# Substitutions in a minibinder against an Arm DNA-binding domain-containing protein

The target is an Arm DNA-binding domain-containing protein from Gammaproteobacteria.

Target sequence: MAIKKKITNTSIKQLTIEDGRLNDTEISGFHARISPKGAIKYYFYYRLNGKQRNYLIGSVDSMTPAQARDLAKEKAGLVASGVDVQTQRAEERKAEGRR

Starting binder sequence: MSAQEFLREIIREISREIIREIVREALKLRRKLREEGMGIDILAVMNVFYRVLMRRGEKRLAEKVVDAYDKASEKKVIEHKDGEEMVKELEKAA

Computed backbone of the complex, before any changes:
């Protein structure tokens, strides 16, 4: 229920419900999931400050594999800098106000 | 209703044999994900439920899982602890 390949137009087109998910070979944590109904979405898995989370990047319907990879790279860079991508705006507001 | 609460209701409606198969498949998936530096979340657990239920002929329950999966998949961020906790609950129910 998981395959490991570079996420491309080709590998996304080949992804089946039986496969379940496609884990990217270039960006750690970047992956695509296919739902039981066949909908495919891109995610970024990360671990930061003792928390493990999956950030929803977007749908195959709204972006290309290349666009999703670029967003995953951006989130990976933020995590490497110690920024939790899910709370980025909240953290920035807290830092301005009280943190 | 949370995804975890929904899955708990499904667990009450299926046999221990089905629960054991779900556990086996979830642990196999978690192991593979950990080898790639990732973990198992609630959507991954729901997918395991779906696949096992379909394999065992529990089509009506599998369709309910599909609906819950779709709703849960709309969240922007998914906490991994919910998936890990559900695997523990499944192991206890097996």
């Amino acid at each position: 229920m998981a395959i490991k390949k570079k996420i491309t137009n080709t590998s996304i087109k080949q992804l089946t419900i039986e496969d379940g998910r496609l884990n990217d070979t270039e960006i750690s944590g970047f992956h695509a999931r296919i739902s039981p109904k066949g909908a495919i979405k891109y995610y970024f898995y990360y671990r930061l400050n003792g928390k493990q989370r999956n950030y929803l990047i977007g749908s195959v319907d709204s972006m290309t594999p290349a666009q999703a990879r670029d967003l995953a790279k951006e989130k990976a860079g933020l995590v490497a800098s110690g920024v939790d991508v899910q709370t980025q705006r909240a953290e920035e507001r807290k830092a301005e106000g009280r943190r | 209703m949370s995804a975890q609460e929904f899955l708990r209701e499904i667990i009450r409606e299926i046999s221990r044999e089905i629960i054991r198969e779900i556990v086996r498949e979830a642990l196999k998936l978690r192991r593979k994900l950990r080898e790639e530096g990732m973990g198992i979340d609630i959507l991954a657990v729901m997918n395991v439920f779906y696949r096992v239920l379909m394999r065992r002929g529990e089509k009506r329950l599998a369709e309910k899982v599909v609906d819950a999966y779709d709703k849960a998949s709309e969240k922007k961020v998914i906490e991994h602890k919910d998936g890990e906790e559900m695997v523990k609950e499944l192991e206890k129910a097996a």

All structures and all effects of sequence changes are computational predictions, not measurements.

## Trial 1: E79Q

In comparison to the starting design, the binder carrying E79Q shows essentially no change in predicted affinity. Binder Glu79, on a short strand, lies against target Arg53 and forms a salt bridge with it, whereas the neutral glutamine only grazes the arginine. The charge pair therefore appears dispensable. The starting design remains the incumbent, the best design so far and the basis of the next trial.

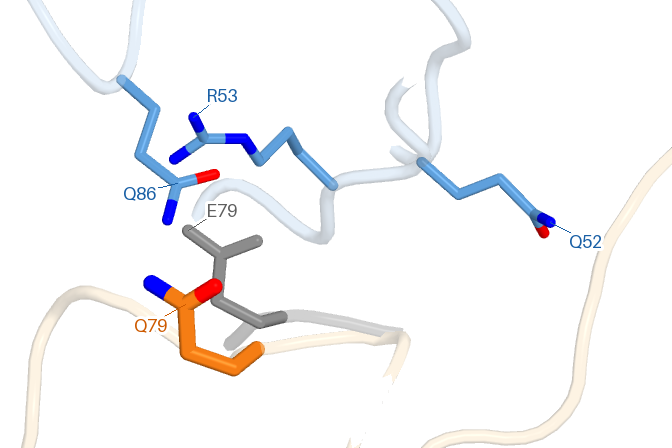
E79Q beside target Gln52, Arg53 and Gln86, with the old side chain in gray, the new one in orange and target residues in blue. The close-ups each come from a single predicted structure, whose polar contacts are dashed; only those that persist from model to model count as bonds in the text.

## Trial 2: D70Y

Once D70Y is introduced, the modelled interaction persists at about the same strength. Asp70, in the binder's fourth helix, forms a salt bridge with target Lys37. Tyrosine gives up the charge but still rests against Lys37 and adds a hydrogen bond to target Ser35, while binder Ser73 loses its hydrogen bonds to target Lys41. These changes may offset one another, and the substitution is not kept.

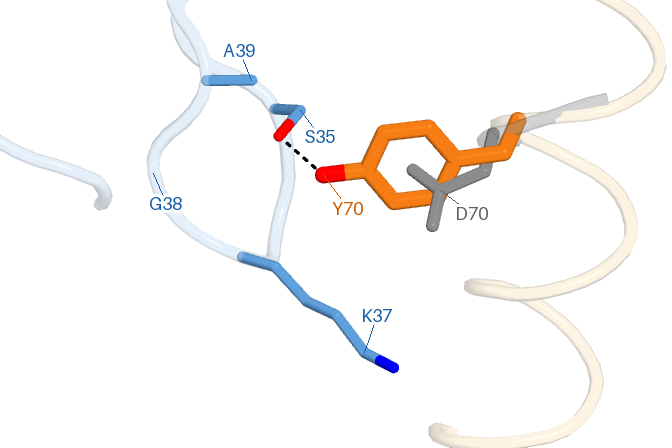
D70Y with target Ser35, Lys37, Gly38 and Ala39.

## Trial 3: L43F

The predicted consequence of L43F is greatly weakened binding. Leu43, in the binder's third helix, makes only marginal contact with target Arg33 and Tyr43. With phenylalanine the binder cannot be placed reliably on the target, so there are no new contacts to interpret. The ring may be too bulky for the interface or for the binder's own packing. Leucine stays.

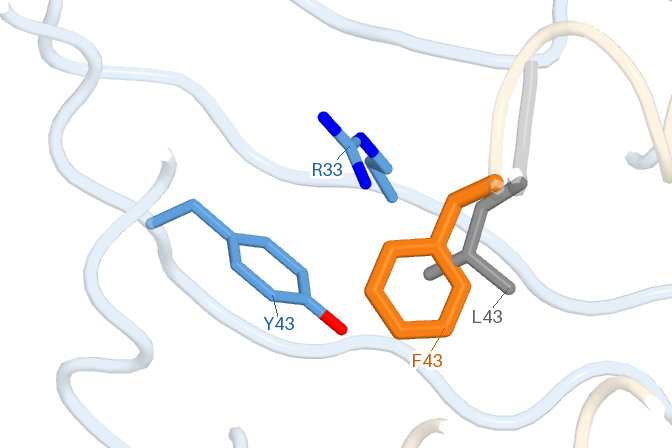
L43F with target Arg33 and Tyr43.

## Trial 4: K76R

Compared with the incumbent, the binder carrying K76R shows a loss of predicted affinity. Binder Lys76, in a loop, rests on target Tyr55 and hydrogen-bonds to the backbone of target Leu56. Arginine keeps the bond between the backbones but leaves Tyr55 and settles against target Arg89, while binder Arg51 loses its hydrogen bonds to target Ile17 and Glu18. Repulsion between the neighbouring arginines may add to the cost of these lost contacts, and lysine is retained.

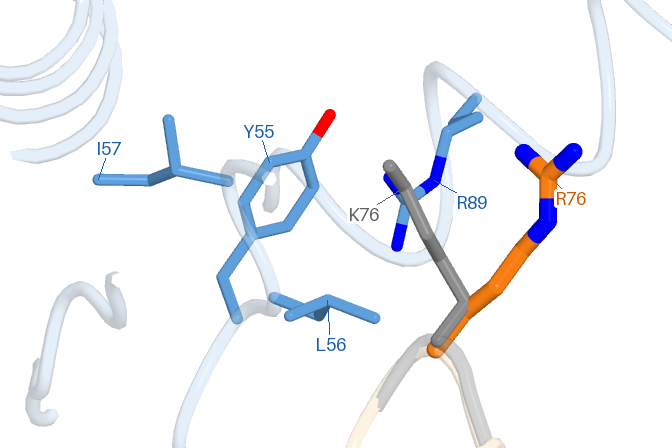
K76R with target Tyr55, Leu56, Ile57 and Arg89.

## Trial 5: G39F

Once G39F is introduced, the computed interaction weakens. Gly39, in a binder loop, lies at the fringe of target Tyr45 and Gln52. Phenylalanine makes fuller contact with Gln52, but binder Arg51 loses contacts with target Ile17 and Glu18. The loop may need the small size or backbone freedom of glycine, which remains in place.

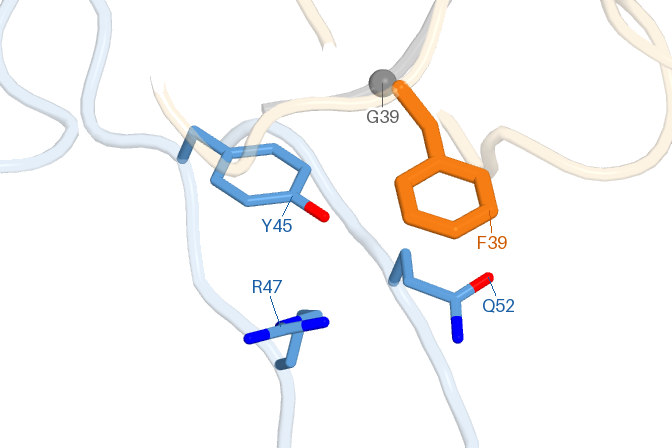
G39F with target Tyr45, Arg47 and Gln52.

## Trial 6: E36L

The expected consequence of E36L is preserved binding. Glu36, in the binder's second helix, lies against target Lys4 and Asn23 and hydrogen-bonds to the latter. Leucine covers both residues without the hydrogen bond, suggesting that packing suffices here. The incumbent is unchanged.

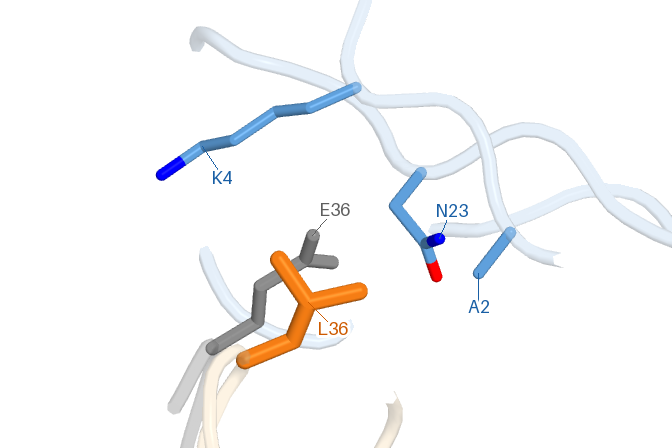
E36L with target Ala2, Lys4 and Asn23.

## Trial 7: V66A

In comparison to the incumbent, the binder carrying V66A shows a large gain in predicted affinity. At this position in the binder's fourth helix, valine and alanine both sit against target Pro36 and Lys37, but with alanine the adjacent binder Asp67 gains a salt bridge to Lys37. The smaller side chain plausibly lets the helix seat better against this target loop, and alanine also suits a helix better than β-branched valine does. The V66A variant becomes the incumbent.

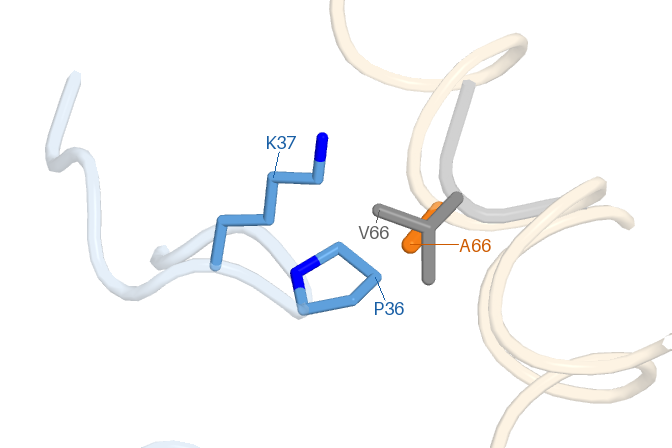
V66A with target Pro36 and Lys37.

## Trial 8: E63Q

With E63Q introduced, the predicted interaction persists largely unaltered. In the incumbent, Glu63 of the fourth helix forms a salt bridge with target Lys37, which glutamine scarcely reaches. Binder Asp70 pairs with the lysine instead, so the acidic residues of this helix seem able to stand in for one another. The substitution is not carried forward.

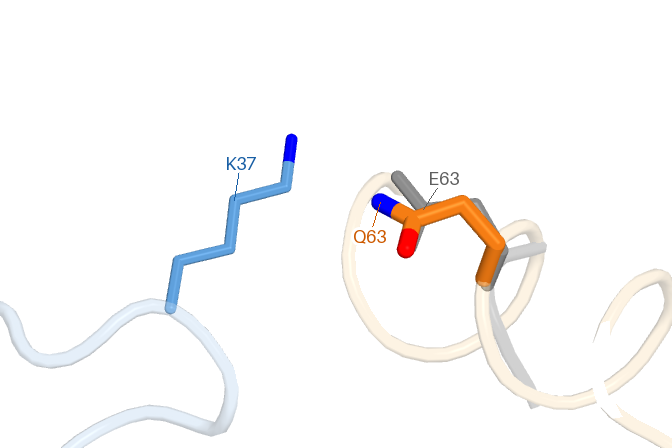
E63Q with target Lys37.

## Trial 9: S73W

The modelled consequence of S73W is weakened binding. Ser73, in the binder's fourth helix, hydrogen-bonds to target Lys41 through its side chain, and to target Lys41 and Tyr43 through its backbone. Tryptophan spreads over target Arg33, Ser35, Ala39, Ile40 and Lys41 but makes none of those bonds, and binder Lys76 parts from target Tyr55. Broader contact apparently cannot replace a close polar fit, and serine is kept.

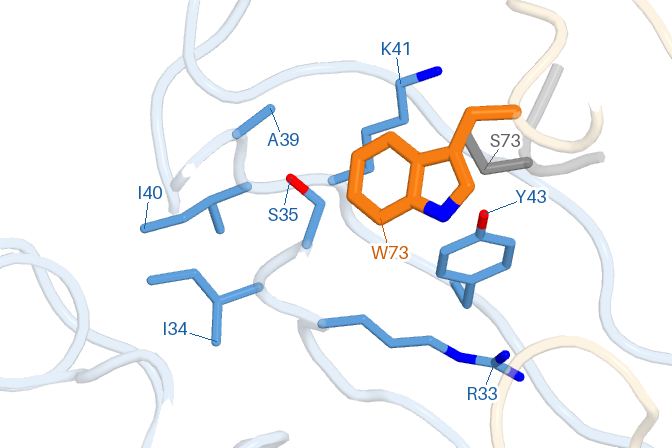
S73W with nearby target residues, including Arg33, Ser35, Lys41 and Tyr43.

## Trial 10: K32R

Relative to the incumbent, the binder carrying K32R shows no appreciable change in computed affinity. Lys32, in the binder's second helix, leans on target Ala2, whereas arginine merely brushes target Met1 and Ala2. This contact at the target's N-terminus probably contributes little, and the incumbent stands.

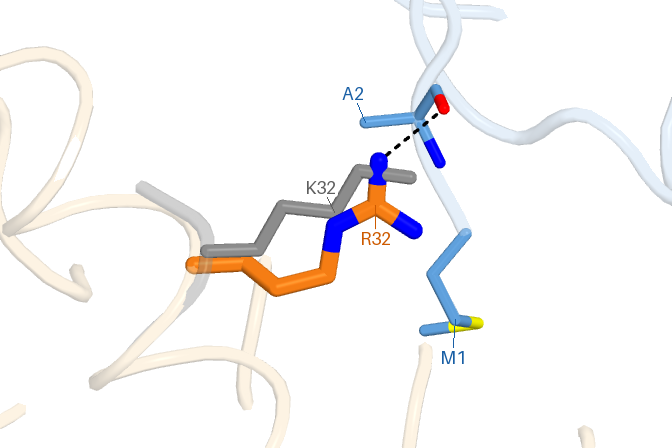
K32R with target Met1 and Ala2.

## Trial 11: K75A

Once K75A is introduced, the interaction is predicted to remain much as it was. Binder Lys75, in a loop, has only a glancing contact with target Leu56, and the same is true of alanine. The long, charged side chain seems to add little to the interface. The substitution is not adopted.

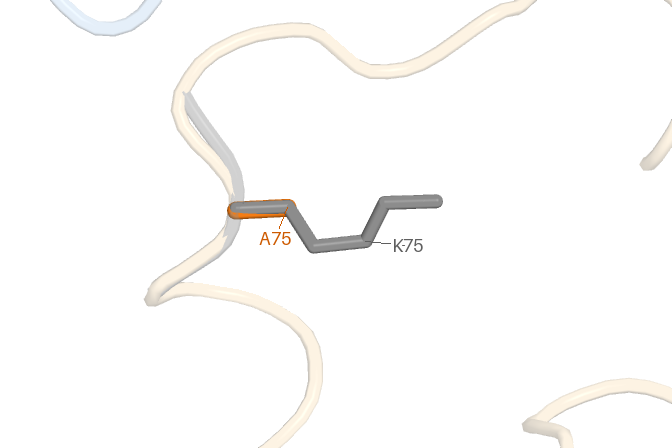
K75A, with no target residue near enough to be drawn.

## Trial 12: N47D

For N47D, the computed consequence is preserved binding. Asn47, in the binder's third helix, hardly reaches target Ile34 and Pro36, and aspartate is similarly loose against target Met1 and Pro36. Neither short side chain engages the target firmly, which may explain why the added charge matters so little. The incumbent is retained.

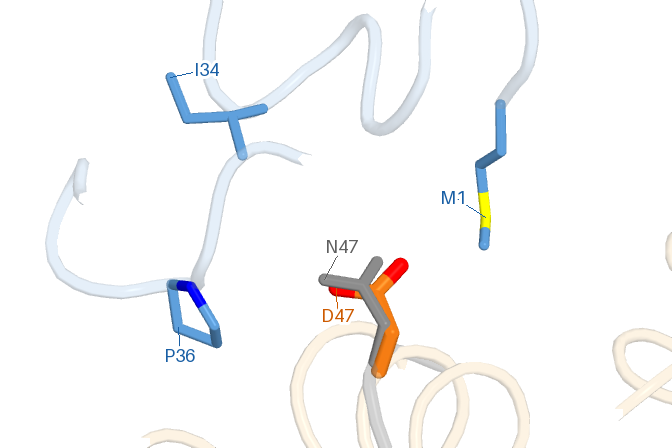
N47D with target Met1, Ile34 and Pro36.

## Trial 13: N47Y

In comparison to the incumbent, the binder carrying N47Y shows a gain in predicted affinity. Where binder Asn47 only skirts the target, tyrosine lies against target Gly20 and hydrogen-bonds to the backbone of target Ile17 and Glu18. Taken with the aspartate result, this suggests that reach is what matters: the ring spans the gap and presents a hydroxyl to the backbone of a target loop. V66A+N47Y becomes the incumbent.

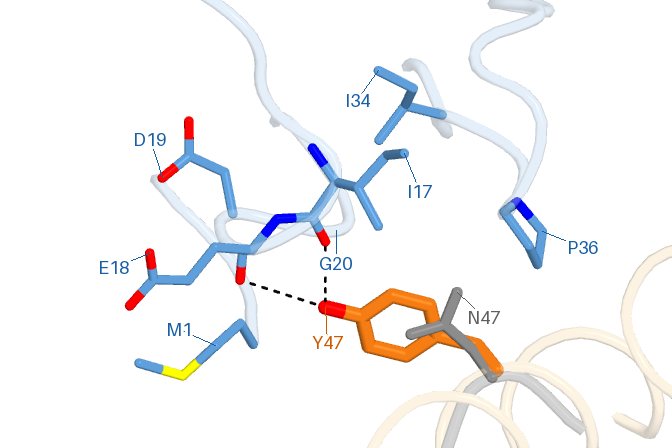
N47Y with nearby target residues, including Ile17, Glu18, Gly20 and Pro36.

## Trial 14: H80V

Once H80V is introduced, the modelled interaction strengthens. His80, in the binder's fifth helix, contacts target Tyr45, Gln52, Arg53 and Asn54, and its side chain hydrogen-bonds to Asn54 and the Gln52 backbone. Valine loses these side-chain bonds but keeps the packing against Tyr45, Gln52 and Arg53 and the backbone pairing with Gln52. The contacts alone do not explain the gain, although a compact nonpolar group may be cheaper to bury than histidine. The substitution joins the incumbent.

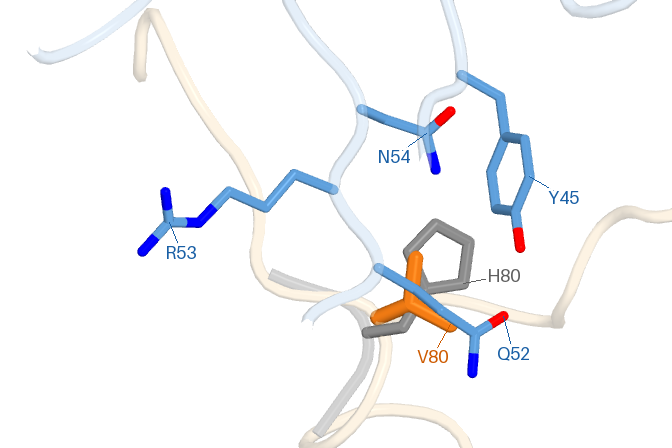
H80V with target Tyr45, Gln52, Arg53 and Asn54.

## Trial 15: V48I

The predicted consequence of V48I is preserved binding. Neither valine nor isoleucine at this position in the binder's third helix keeps a consistent contact with the target. Elsewhere, binder Asp70 exchanges a hydrogen bond to target Ser35 for a salt bridge to target Lys37, apparently an even trade. Valine stays.

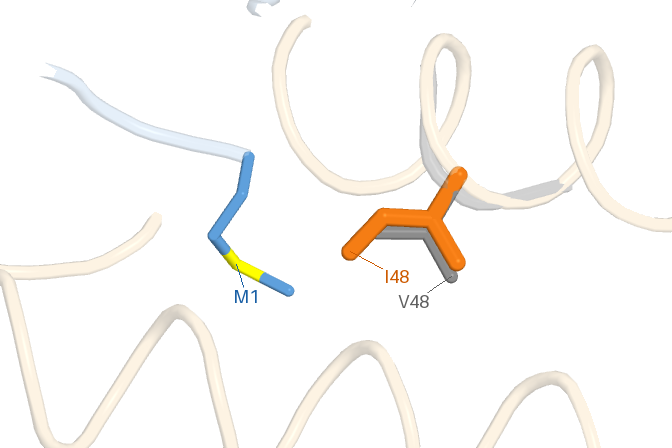
V48I with target Met1.

## Trial 16: K76R

Compared with the incumbent, now V66A+N47Y+H80V, the binder carrying K76R shows essentially no change in predicted affinity. Like binder Lys76, arginine here rests on target Tyr55 and keeps the hydrogen bonds to target Leu56, without the close approach to target Arg89 seen in trial 4. Its effect thus seems to depend on how the rest of the binder positions this loop. Lysine is again retained.

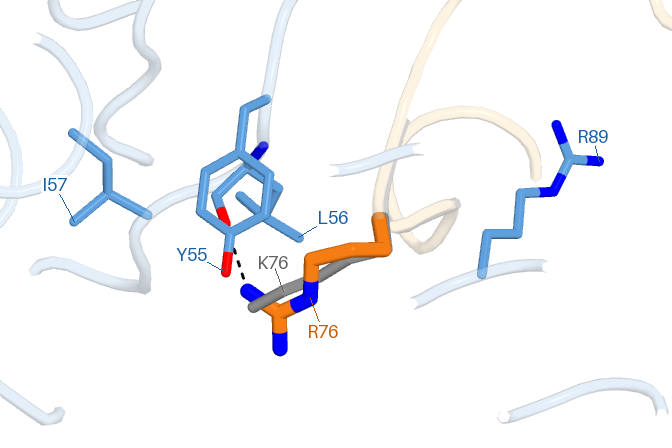
K76R with target Tyr55, Leu56, Ile57 and Arg89.

## The final design: V66A+N47Y+H80V

The best design overall carries V66A+N47Y+H80V. It is predicted to bind far better than the starting design, and its interface is modelled with confidence.

Final binder sequence: MSAQEFLREIIREISREIIREIVREALKLRRKLREEGMGIDILAVMYVFYRVLMRRGEKRLAEKVADAYDKASEKKVIEVKDGEEMVKELEKAA

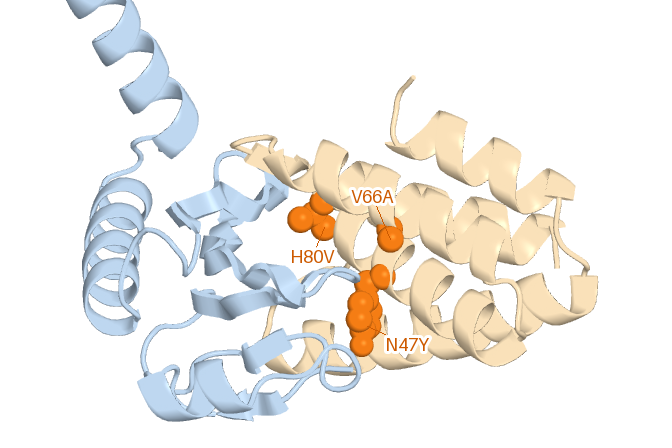
The whole final complex, with the target in pale blue, the binder in pale orange and the side chains of V66A+N47Y+H80V as orange spheres.

## What the predictions favor against this target

The modelled interface rests partly on backbone pairing, with binder Lys76, Ile78 and Val80 bonded to target Leu56, Asn54 and Gln52, respectively. Binder Tyr50, Ala66 and Tyr69 gather around target Pro36, while binder Asp41 forms a salt bridge with target Arg33. Of these binder residues, Asp41, Tyr50, Tyr69 and Ile78 are never varied, so their roles are inferred from structure alone.

The predictions most strongly favor a small side chain, alanine, at binder position 66, facing target Pro36 and Lys37, with acidic neighbours available to pair with the lysine. They also favor tyrosine at binder position 47, long enough to reach the backbone of target Ile17 and Glu18, and a compact nonpolar valine at binder position 80. The substitutions tried at binder positions 32, 36, 48, 63, 70, 75 and 79 make little difference, even when they remove a salt bridge.

The predictions disfavor large aromatic residues in place of binder Gly39, Ser73 and especially Leu43, and arginine at binder position 76 is at best neutral. Added bulk appears useful where it crosses a gap to a hydrogen-bonding partner, and is best avoided where it displaces existing polar contacts.